Engineer: The target is the core-binding (CB) domain-containing protein from unclassified Kitasatospora.

Target sequence: MTLGSLVAVWSHTLVRNDYWPTPHPSRRPLDLHALPRLGARLAITITRADVERLVAALRAEGRLSIATINRVLATLKRVLEFGVRNGHLPNNPALYIRPLPRPA

Starting minibinder: SEREAFKRDARELMNLIQDVVKELEEAAKTAPPSLRRKISLHIKALRFIHDEVEELYQRPSVDVEKLEFLKRDAELIIREIREAIEEDRRR

Analyst: All structures and binding outcomes here are predictions, with no measurements behind them.

Engineer: The first step is E80M. In helix 3, binder E80 touches target M1 and S5, hydrogen-bonding to the M1 backbone. What happens?

Analyst: Predicted binding is weaker, and no reliable pose emerges. Methionine cannot replace that hydrogen bond, which may be the cost.

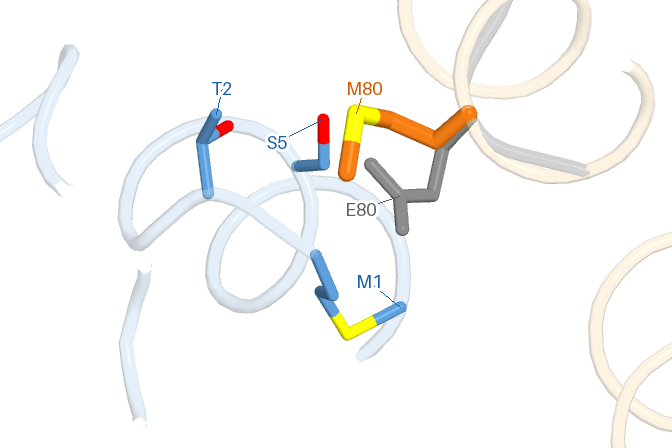
E80M laid onto the earlier pose near target M1, T2 and S5, with the old side chain gray, the new one orange and target residues blue. Only one of the repeated predictions is pictured each time, with dashes for its possible hydrogen bonds; the text follows the consensus of the predictions, so the two can differ.

Engineer: What about F69D with E80T? Binder F69 rests against target P23 and R27, and E80 against M1 and S5.

Analyst: The pair comes out behind in the prediction, without a dependable pose. Losing aromatic packing could contribute, but neither substitution is isolated.

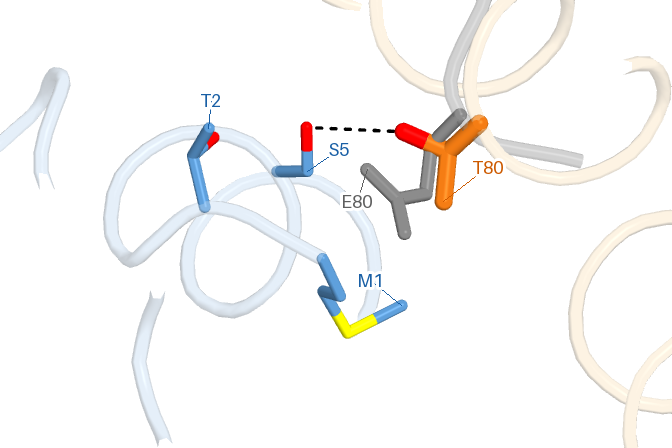
E80T beside target M1, T2 and S5.

Engineer: In helix 2, binder F48 lies against target H12. How does F48N fare?

Analyst: Predicted binding is much stronger, making this the incumbent. N48 hydrogen-bonds to the backbone of target H12, which suggests that a small amide suits this spot better than a nonpolar ring.

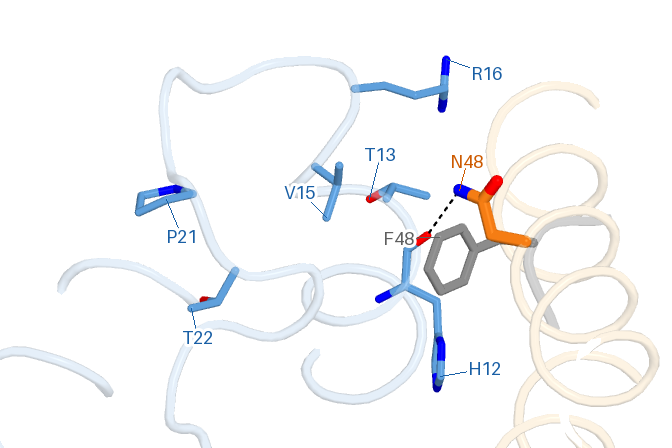
F48N with target H12, T13 and R16.

Engineer: Binder H42, on the same helix, contacts target V9. What does H42A do?

Analyst: It is predicted to weaken binding greatly, and the binder's placement becomes uncertain. Alanine is probably too short to cover the valine.

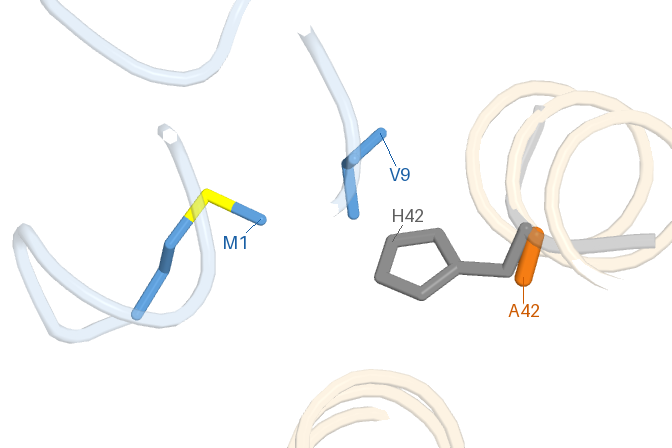
H42A laid onto the earlier pose near target M1 and V9.

Engineer: In the incumbent, E80 sits against target M1 and S5. And E80Y?

Analyst: Predicted binding is improved, so Y80 joins N48 in the incumbent. The tyrosine keeps contact with target M1 and reaches H88, both packing and hydrogen-bonding there. A ring tipped with a hydroxyl seems suited to that double job.

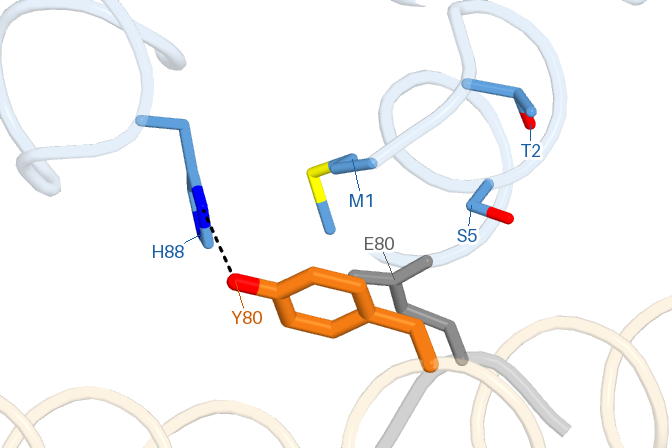
E80Y among target M1, S5 and H88.

Engineer: This step pairs F69Q with Y80M. Binder F69 touches target R27, while Y80 engages M1 and H88.

Analyst: Together they fall far behind in the prediction. Q69 only grazes target R27, and M80 meets M1 and S5 but misses H88. The loss of either ring could be responsible.

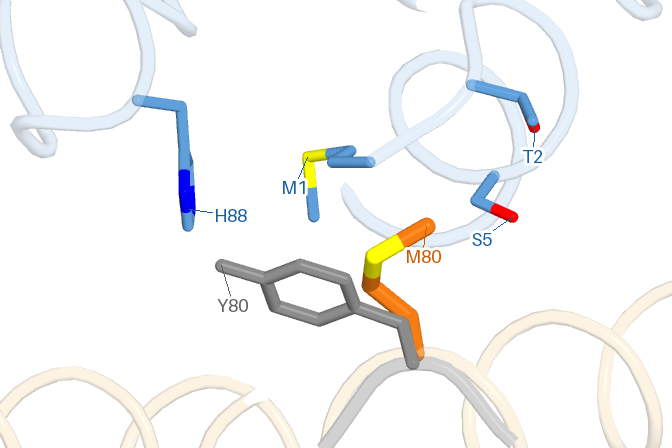
Y80M with target M1, S5 and H88.

Engineer: What of E52D with K66F? Binder E52, in helix 2, just brushes target H12, and K66, in helix 3, has no lasting contact.

Analyst: The pair is predicted to strengthen binding, and both enter the incumbent. D52 forms a salt bridge with target R16 and packs against and hydrogen-bonds to W20. F66 lies along the target loop from W20 to P23. Binder E55 also gains a bridge to R16, and both E55 and L56 settle against W20. Acids plausibly suit the arginine, and a ring the tryptophan and prolines, but the credit is not separable here.

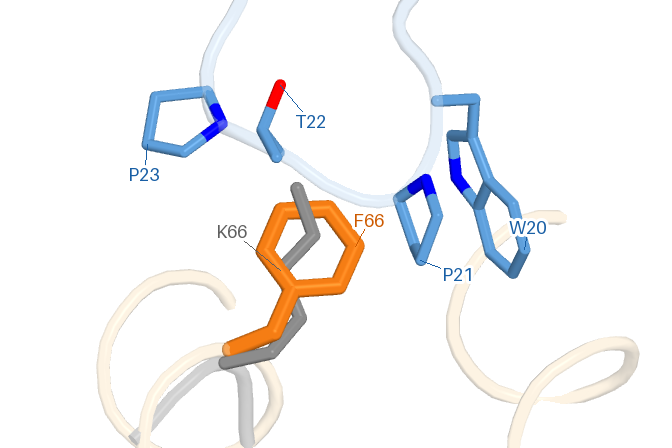
K66F beside target W20, P21, T22 and P23.

Engineer: Binder I49, in helix 2, leans on target H12. How about I49K?

Analyst: Predicted binding is sharply reduced, with no trustworthy pose. A flexible, charged lysine is probably a poor replacement for compact nonpolar packing against that ring.

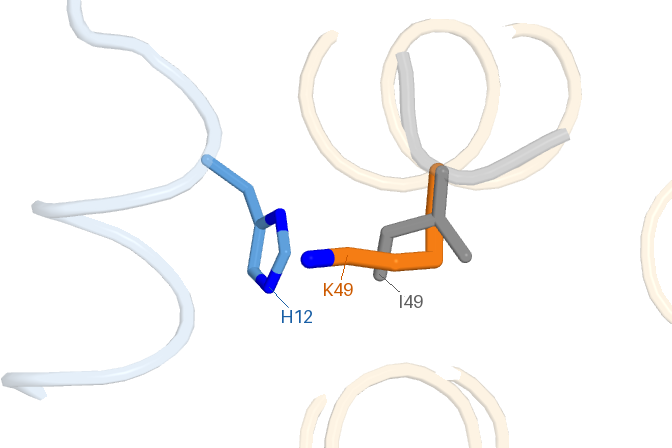
I49K laid onto the earlier pose near target H12.

Engineer: Now L41F with D52Q, both in helix 2. Binder L41 nestles against target V9, F82 and N86, and D52 holds R16 and W20.

Analyst: This comes out far behind in the prediction. The pose shifts, both new residues merely skim the target, and binder N48 loses its backbone hydrogen bond. Extra bulk at 41, lost charge at 52, or both could explain it.

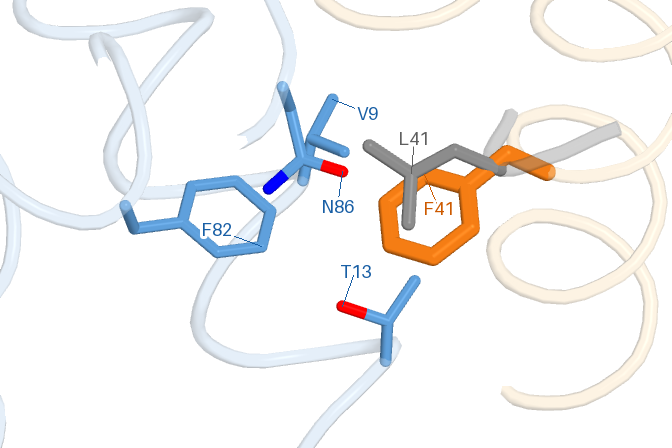
L41F among target V9, T13, F82 and N86.

Engineer: What does Y80S do, given binder Y80's contacts with target M1 and H88?

Analyst: Predicted binding is much weaker. The binder adopts a different pose, with S80 hydrogen-bonding to target E81. A hydroxyl apparently cannot do tyrosine's job without the ring's reach and surface.

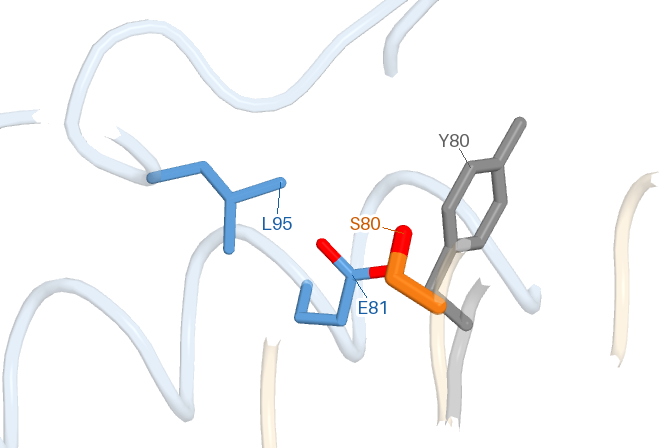
Y80S near target E81 and L95, with the old binder laid onto the new pose.

Engineer: In helix 2, binder K38 touches target G87 and H88 and hydrogen-bonds to the G87 backbone. And K38R?

Analyst: That substitution is predicted to be harmful. R38 retains only the H88 contact. The charge is the same, so lysine's smaller tip may fit this target loop better.

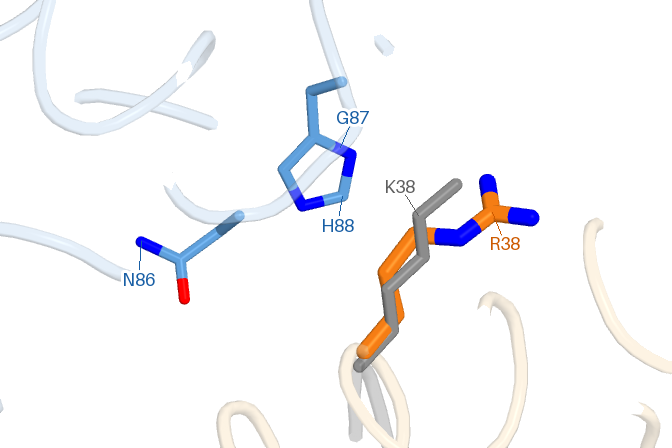
K38R beside target N86, G87 and H88.

Engineer: Binder K44, also in helix 2, hardly reaches target T13. What happens with K44R?

Analyst: Predicted binding is greatly reduced. R44 now presses against T13, but binder D52 and F66 lose their packing on target W20, and E55 its bridge to R16. The local gain seems to come at the expense of more valuable contacts.

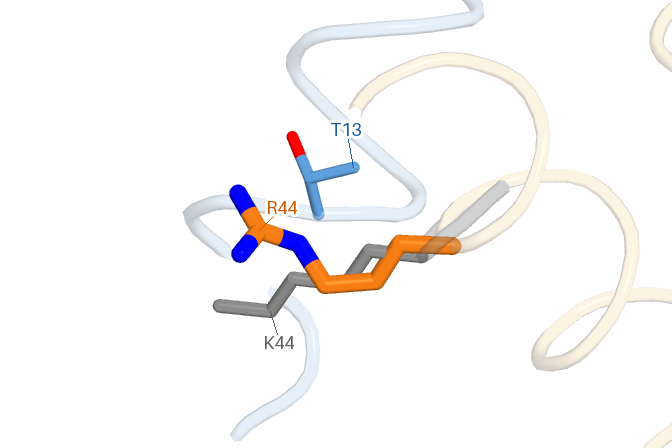
K44R next to target T13.

Engineer: Suppose K44R comes with I77N. Binder K44 grazes target T13, and I77, in helix 3, covers A8 and V9.

Analyst: The combination is predicted to be very harmful, and its pose is unresolved. Asparagine probably suits that nonpolar patch poorly, but K44R alone already costs a lot, so the share of I77N is unknown.

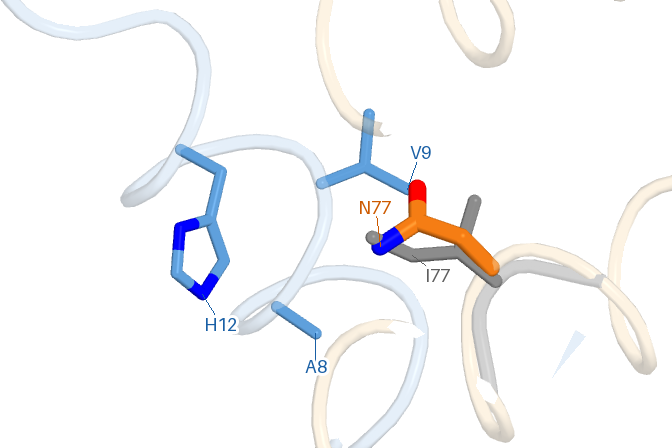
I77N laid onto the earlier pose near target A8, V9 and H12.

Engineer: Binder N48 hydrogen-bonds to the backbone of target H12. How does N48H compare?

Analyst: It comes out behind the incumbent in the prediction. H48 keeps the bond, so the contacts don't explain the loss. With phenylalanine also trailing asparagine, size may matter.

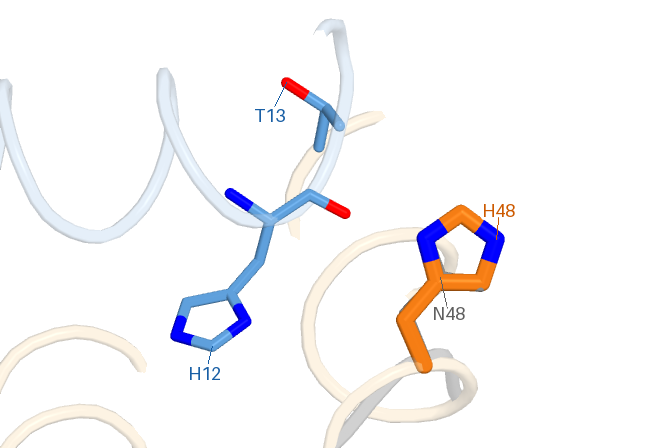
N48H with target H12 and T13.

Engineer: Binder F66 spans target W20 through P23. What about F66M?

Analyst: Predicted binding is weaker. M66 reaches only T22 and P23, while binder D52 lets go of target W20 and E55 loses its bridge to R16. The phenyl ring may help hold that whole cluster together.

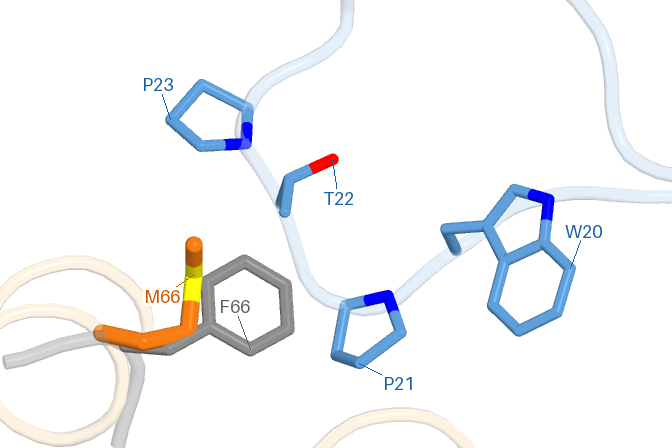
F66M beside target W20, P21, T22 and P23.

Engineer: K44E reverses the charge where binder K44 brushes target T13. What is the result?

Analyst: It is predicted to weaken binding severely. Like arginine, glutamate packs against T13 while the bridge from binder E55 to target R16 disappears. Charge alone cannot explain both results, and why lysine is preferred remains unclear.

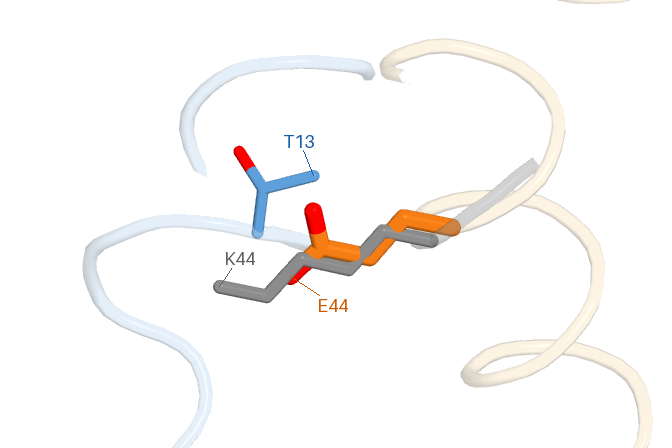
K44E next to target T13.

Engineer: Binder R59, in a loop, rests on target W20. And R59F?

Analyst: The prediction puts it far behind. The pose shifts, F59 meets target R102 and P103, and binder E55 loses its bridge to R16. The new ring may favor a competing patch.

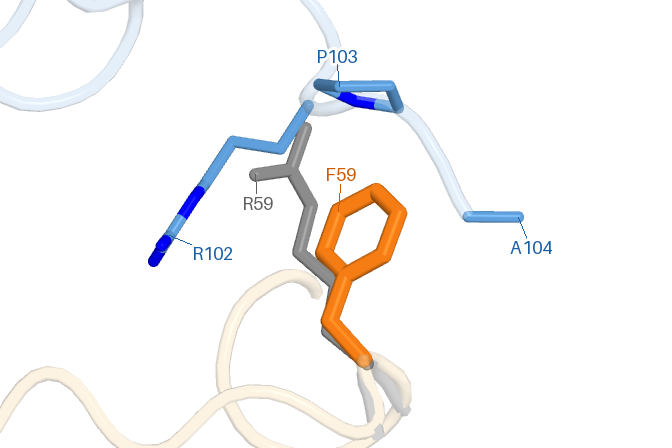
R59F near target R102, P103 and A104, with the old binder laid onto the new pose.

Engineer: How does F66W fare, where binder F66 lies along target W20 to P23?

Analyst: Predicted binding is reduced. W66 keeps only P23. Binder A45 gains contact with target H12, but D52 loses W20 and E55 its bridge to R16. Since methionine also falls short, the loop seems to prefer phenylalanine's particular shape.

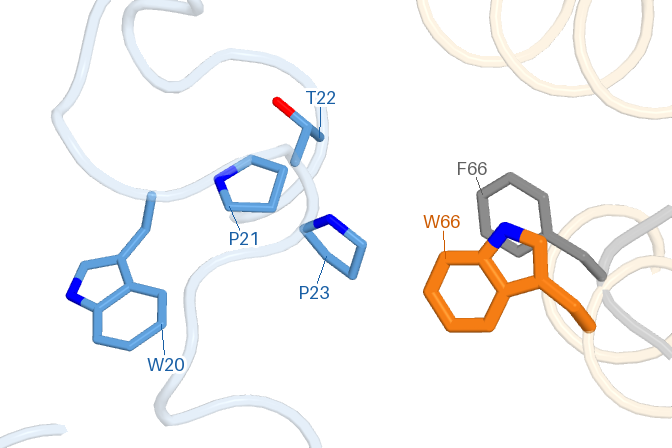
F66W beside target W20, P21, T22 and P23.

Engineer: Which design is best overall?

Analyst: The incumbent carrying F48N, E52D, K66F and E80Y. Its predicted binding is far stronger than the starting design's, and its interface is modelled with confidence.

Final sequence: SEREAFKRDARELMNLIQDVVKELEEAAKTAPPSLRRKISLHIKALRNIHDDVEELYQRPSVDVEFLEFLKRDAELIIRYIREAIEEDRRR

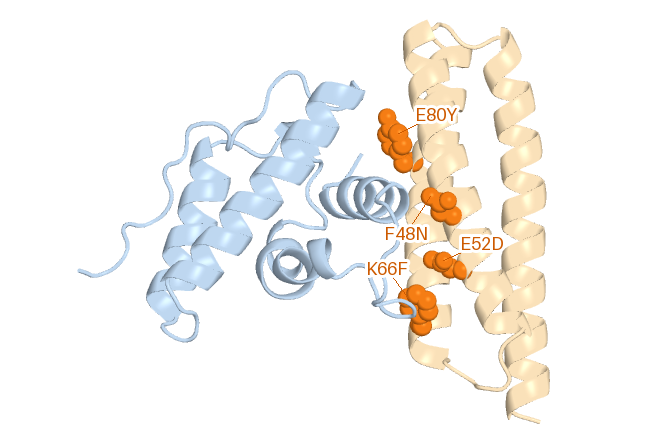
The final complex, with the target pale blue, the binder pale orange and side chains that differ from the start as orange spheres.

Engineer: So what does this target want from a binder?

Analyst: The predictions favor a small amide at binder position 48 for the target's H12 backbone, and tyrosine at 80 for M1 and H88. Around target R16 and the W20 loop, they favor acids at 52 and 55, phenylalanine at 66 and arginine at 59.

They also favor keeping binder K38 for the target's G87 backbone, H42 against V9 and nonpolar I49 against H12. Binder L41, F69 and I77 supply hydrophobic packing, though they change only in paired substitutions. Binder D73 bonds to target H12 and R27 but, like E55, is never varied.

The predictions argue against trimming side chains at 42 or 80, adding bulk at 48 or 66, putting lysine at 49, or replacing K44 just because it looks idle. Even lysine to arginine can be costly, and new contacts are disfavored when they come with losses around target R16 and W20.